Client: The target is an SRPBCC family protein from Pseudomonadota, possibly one domain of it.
Target sequence: MIEQITLEIQAEAVGKIAARREEIWQAVAELARRPNLKSYEPLFAVWPDECAQVRTVMDKGMGEMIRTETVIRCVPEERFLLKIEAPEWGSSAWLDHRIERAEGGWYLTIGVIAIATYPEGAGPKSRDEYAAMTQEGLEAAVDEYRKVLEAKAPGLCDGETSREGRL
Starting minibinder, the first reference: PPSFLDGFERNWRKNKPRLARKNKRAARAFGFDDDDFDLEDDLDAFFDGKLDPKKTAKILAFLSKMFRIFMKWFLGGDFDDDDFDFFSD

Consultant: The structures and the effects of every swap come from computation, through modelled interfaces and their scores, and not from experiment.

Client: The first mutant combines G7A, F67K and D80E. In the binder's first helix, G7 pairs backbone to backbone with target E88. In helix 3, F67 sits among target A116, Y118, G123, P124 and M133. Loop residue D80 touches nothing steadily. What happens?

Consultant: The predicted effect is negative, so the reference stays. A7 loses the backbone pairing and rests on target W89 instead. K67 reaches the backbone of T117 with a side-chain H-bond and lies against Y118 and Y130, while E80 still touches nothing. A likely factor is the loss of an aromatic ring from largely nonpolar surroundings at 67, though the three swaps can't be separated.

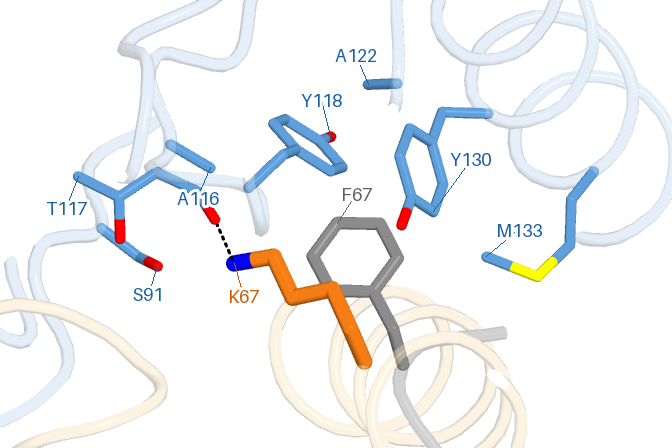
F67K in the binder, with the old side chain in gray, the new one in orange and target residues including T117, Y118 and Y130 in blue. Dashes in these pictures mark polar contacts in a single prediction; some don't hold up in repeat predictions, and the text doesn't count them.

Client: Next is F8D alone. F8, in helix 1, only grazes target W89.

Consultant: This mutant comes out behind in the prediction, and the reference is unchanged. D8 has no steady contact, and the backbone pairings of F4 with T117 and G7 with E88 disappear from the model. As a single swap, it isolates the effect: a negative charge probably suits this mostly nonpolar neighborhood poorly.

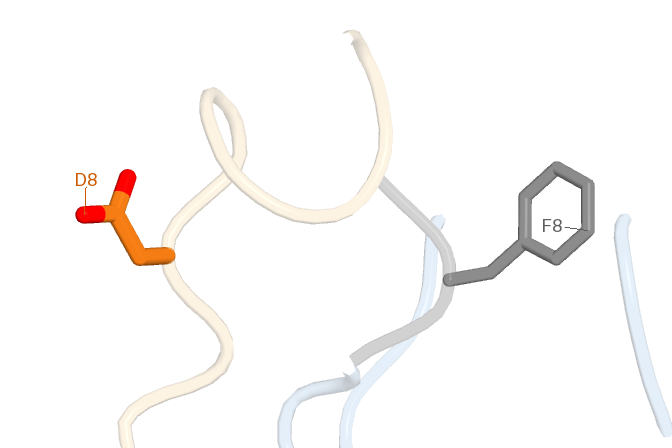
F8D, with the old binder laid onto the new pose and no target residue close enough to be drawn.

Client: What about G7I with F79Y? G7 still has its backbone pairing with E88 in the reference, and F79, in the loop after helix 3, lies against target K60.

Consultant: The pair is predicted to destabilize the complex strongly, so neither swap is kept. The model can't place this complex reliably, which leaves the new contacts unreadable. Isoleucine's bulk may be hard to fit where glycine sits so close to the target, but F79Y can't be ruled out as a contributor.

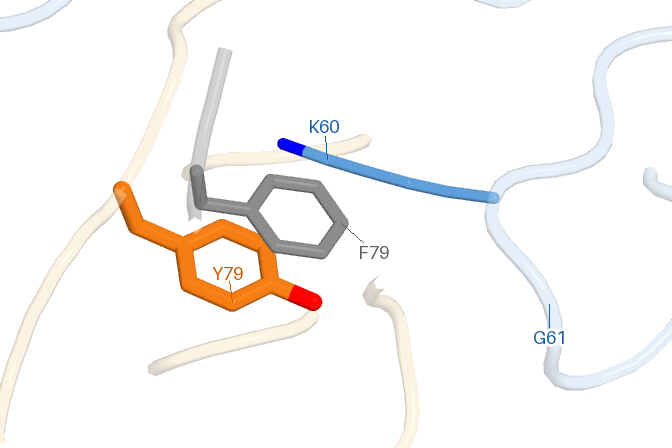
F79Y in the binder's loop, near target residues K60 and G61.

Client: Then L63E and F79V together. L63, in helix 3, rests on target A122, and F79 is against K60.

Consultant: The calculation disfavors this mutant, and the reference holds. Both new residues make only slight contact with those same partners. One plausible reason is that E63 puts a charge where a nonpolar leucine met an alanine; the smaller V79 may also contribute.

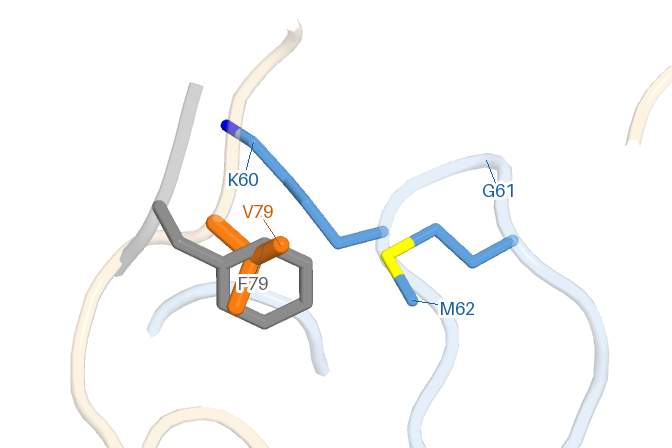
F79V in the binder's loop, near target residues K60, G61 and M62.

Client: The next mutant carries M71Q, D83E and S88F. M71, in helix 3, lies on target Y130. D83 has no steady contact, and S88, near the chain's end, just reaches G61.

Consultant: The predicted effect is strongly negative, and none of the three is carried forward. Again the modelled pose is too uncertain to read contacts from, so nothing shows which swap is responsible.

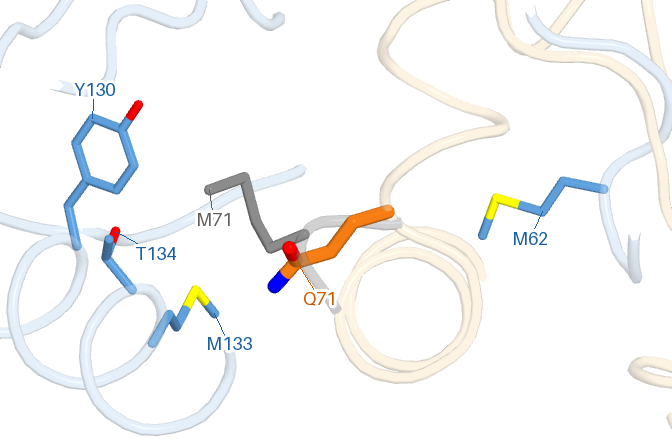
M71Q, laid onto the earlier design's pose, near target residues M62, Y130, M133 and T134.

Client: Now K14R, M66Y and F79E. K14, in helix 1, forms a salt bridge with target E64. M66, in helix 3, rests on M62, and F79 on K60.

Consultant: The calculation sees essentially no change, so the reference remains as it was. R14 keeps the salt bridge, Y66 stays on M62, and residue 79 now makes an H-bond to K60 through its backbone. Keeping the positive charge at 14 probably helps this mutant hold level.

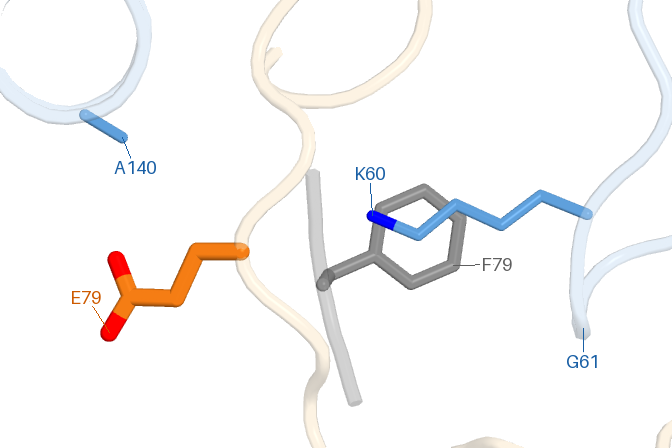
F79E in the binder's loop, near target residues K60, G61 and A140.

Client: W73R comes with F87Y. W73, late in helix 3, covers a wide patch: target M58, D59, K60, M62, G63, E64, M65 and W89. F87, near the chain's end, touches G61 and M62. Can the binder afford to lose that tryptophan?

Consultant: In the prediction it can: the mutant comes out ahead and becomes the new reference, with both swaps kept. R73 has far fewer contacts, lying against K60 and H-bonding to its backbone, while Y87 keeps G61 and M62. The salt bridge between D78 and K60 is lost. The contact changes alone don't explain the gain; perhaps a polar, charged side chain suits this partly charged patch better.

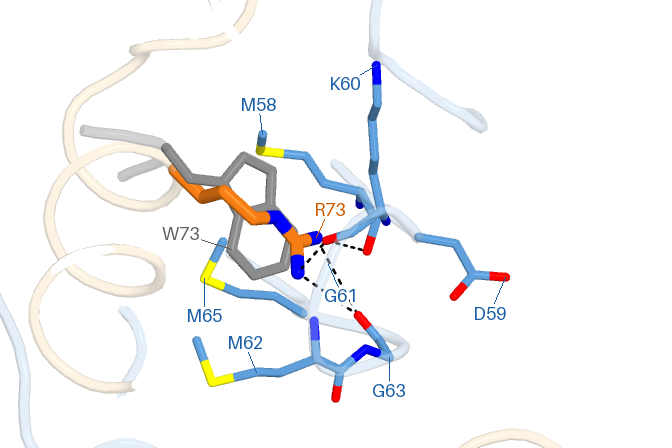
W73R in helix 3, near target residues including M58, D59, K60 and M65.

Client: With that reference, try F67L and F74H. F67 keeps its place among A116, Y118, G123 and P124. F74, also in helix 3, meets target M65, R67, I84, A86, S91, S92 and A93, and its backbone H-bonds to R67.

Consultant: This one falls far behind in the prediction, and the reference keeps both phenylalanines. The complex has no dependable pose, so the new contacts are unknown. Both swaps remove a phenylalanine from a crowded, mainly nonpolar site, which is a reasonable suspect.

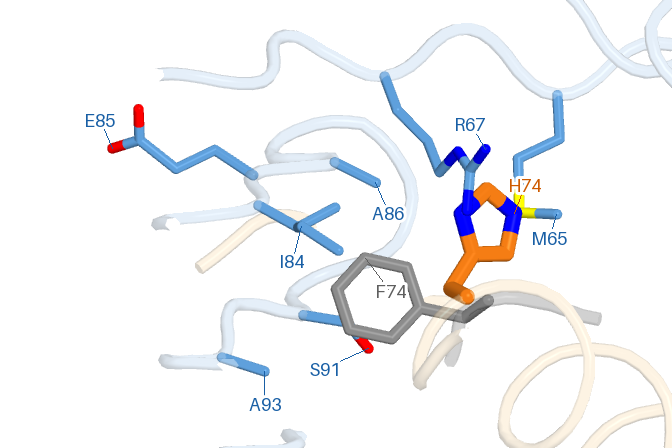
F74H, laid onto the earlier design's pose, near target residues including M65, R67, I84 and A86.

Client: S64A is a single swap. In helix 3, S64 H-bonds through its side chain to the backbones of target G121 and G123 and rests on A122. Does giving up those H-bonds hurt?

Consultant: Not in this model. The swap is predicted to stabilize the complex, and A64 joins the reference. It still rests on A122. A small nonpolar side chain may simply match that alanine better than a hydroxyl does.

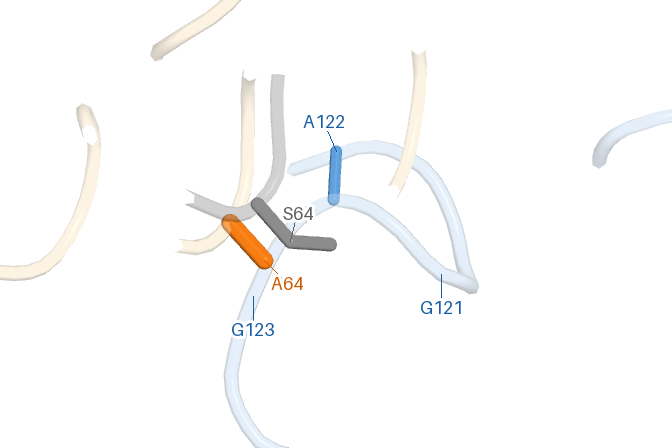
S64A in helix 3, near target residues G121, A122 and G123.

Client: Next, R10P and K72E. R10, in helix 1, lies along target E88 and forms a salt bridge with it. K72, in helix 3, rests on G137.

Consultant: A large negative effect is predicted, so both original residues stay. The model finds no trustworthy pose to inspect. Losing the positive charge opposite E88 is a likely contributor, but K72E changes charge too, and the two aren't tested apart.

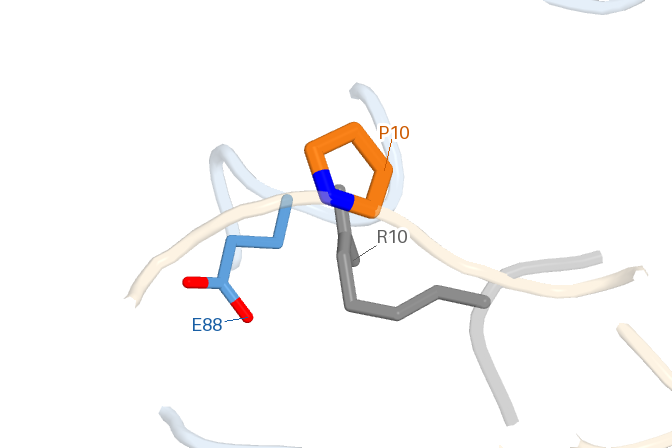
R10P, laid onto the earlier design's pose, near target residue E88.

Client: Then N23F, M71Q and G76F. N23, in helix 1, and G76, at the end of helix 3, have no steady contacts. M71 lies on target M133 and T134. M71Q has appeared once already, in other company.

Consultant: This time the calculation favors the mutant containing it, and all three swaps enter the reference. F23 reaches M62, Q71 touches Y130 and M133, and F76 settles against G137, L138 and A141. The likely benefit is new aromatic surface against nonpolar residues, though no swap can be credited alone.

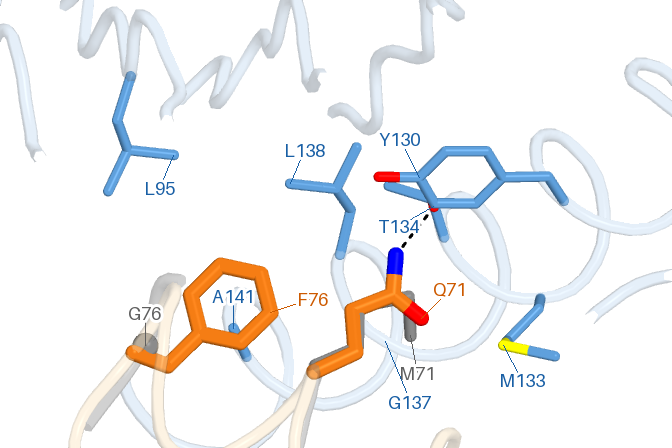
M71Q and G76F in helix 3, near target residues including Y130, M133, G137 and L138.

Client: What of F8W, R10F and F74W? F8 grazes M62 and W89, R10 holds its salt bridge with E88, and F74 fills the site around M65, I84, A86 and A93, with its backbone H-bond to R67.

Consultant: The predicted effect is negative, and the reference doesn't change. W8 makes fuller contact with M62 and W89, and W74 keeps most of its neighbors and the backbone H-bond. F10, however, only brushes E64. The lost charge pairing with E88 may outweigh the added aromatic surface.

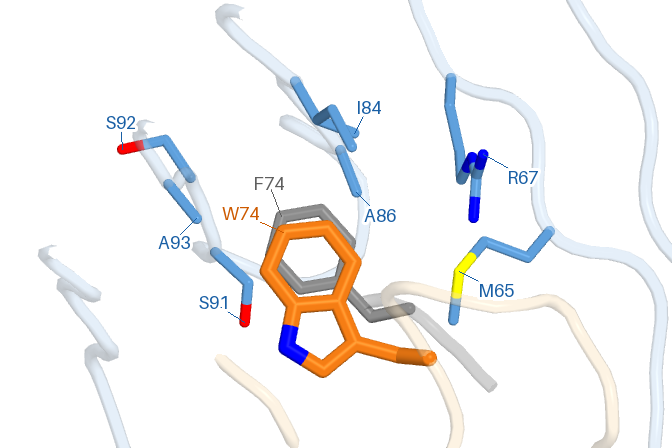
F74W in helix 3, near target residues including M65, I84, A86 and S91.

Client: R18Y on its own? R18, in helix 1, forms a salt bridge with target D59.

Consultant: The prediction barely distinguishes it from the reference, so R18 stays. Y18 has no steady contact. Elsewhere, binder D78 gains H-bonds to the backbones of D59 and K60, which might offset the lost salt bridge.

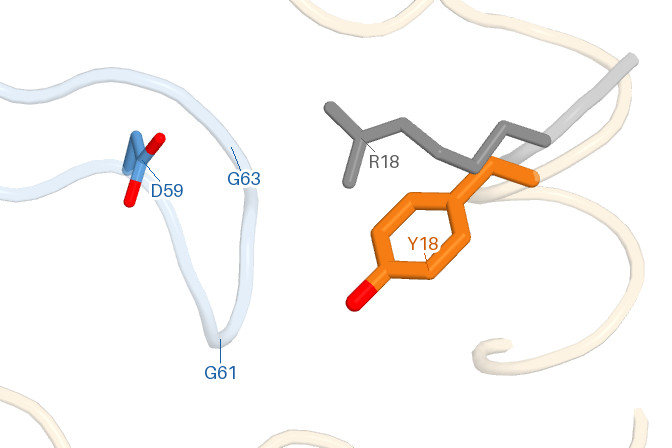
R18Y in helix 1, near target residues D59, G61 and G63.

Client: Now L5G with R68K. L5, at the start of helix 1, rests on target P119. R68, in helix 3, lies on M133 and forms a salt bridge with E136.

Consultant: The pair comes out ahead in the prediction, and both swaps are carried forward. G5 hardly meets P119, while K68 keeps both of the old contacts. Conserved charge explains why 68 tolerates the swap, but the contacts don't show where the gain comes from.

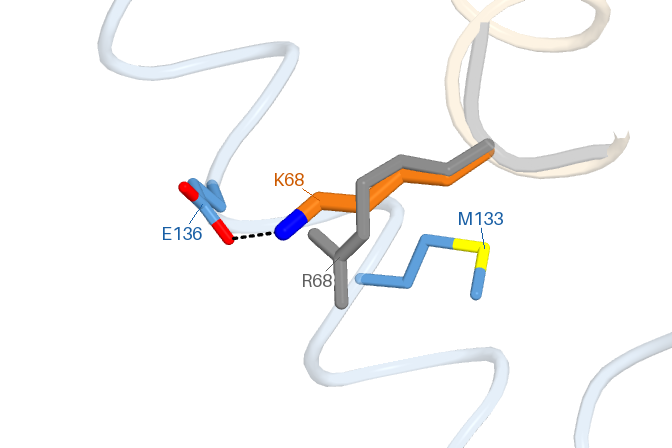
R68K in helix 3, near target residues M133 and E136.

Client: The next mutant has M66R, L75W and F86Y. M66 rests on M62, and L75, late in helix 3, on target V112. Loop residue F86 has no steady contact.

Consultant: It is predicted to destabilize the complex strongly, so the reference stands. R66 still lies on M62, W75 spreads over S92, A93, V112 and A114, and Y86 remains free. More contact at 75 evidently doesn't rescue the mutant. A charge at 66 beside a nonpolar methionine is one possible cause.

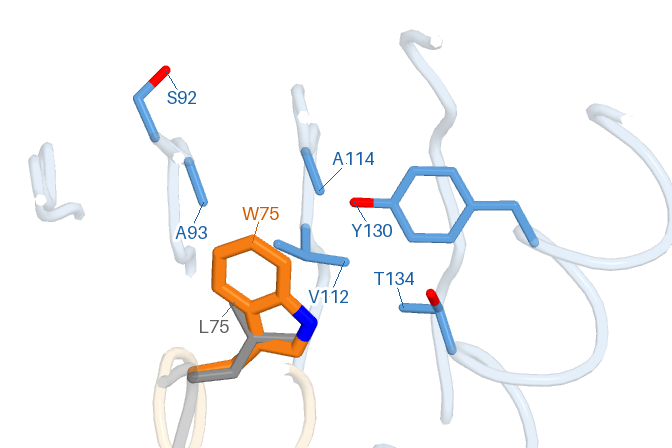
L75W in helix 3, near target residues S92, A93, V112 and A114.

Client: Last, A64S with Y87F, which restores two starting residues. A64 touches A122 and G123, while Y87 now has no steady contact.

Consultant: The calculation gives no clear preference, and the reference is kept. S64 touches A122 and its side chain H-bonds to the backbone of G123, while F87 reaches G61 and M62. Binder Q71 loses its contacts with M133 and T134, so gains and losses may roughly cancel.

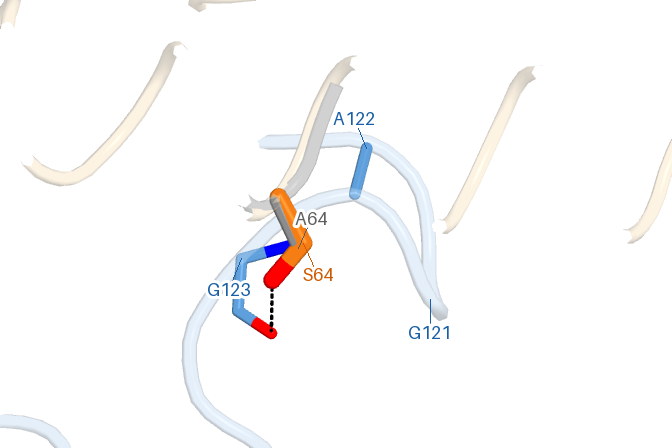
A64S in helix 3, near target residues G121, A122 and G123.

Client: Which design finishes best?

Consultant: The one made with L5G and R68K, which also carries W73R, F87Y, S64A, N23F, M71Q and G76F. Its predicted gain over the starting design is large.
Final sequence: PPSFGDGFERNWRKNKPRLARKFKRAARAFGFDDDDFDLEDDLDAFFDGKLDPKKTAKILAFLAKMFKIFQKRFLFGDFDDDDFDFYSD

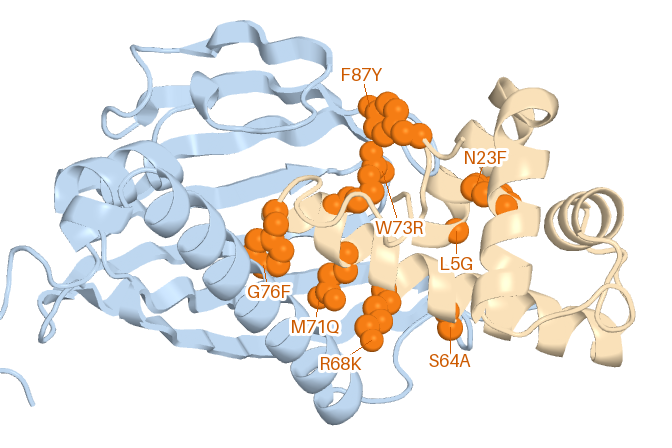
The whole final complex, with the target in pale blue, the binder in pale orange and the side chains that differ from the start as orange spheres.

Client: What does this target want from a binder?

Consultant: The predictions favor aromatic side chains from helix 3 in its nonpolar sites: F67 among A116, Y118, P124 and M133, and F74 among M65, I84, A86 and A93. Every mutant that replaces either one falls behind, though always alongside other swaps. F76 against L138 and A141, and F23 on M62, arrive together in a favored mutant.

Charge matters at the edges. The predictions favor a positive residue at 10 facing E88, and either arginine or lysine at 68 facing E136. Arginine at 73 looks better than tryptophan, with the doubt that F87Y came with it. At 64, alanine gains when tested alone, yet serine returns without clear cost alongside Y87F, so small size seems to be the safer lesson. R18 appears replaceable.

As for what to avoid, the clearest case is an acid at 8, which is disfavored as a single swap. Less certain, because other swaps came along, are anything larger than glycine at 7, glutamate at 63 and arginine at 66. Glutamine at 71 does well in one combination and badly in another, so it shouldn't be judged without its companions. Whether any of these designs really binds remains unknown.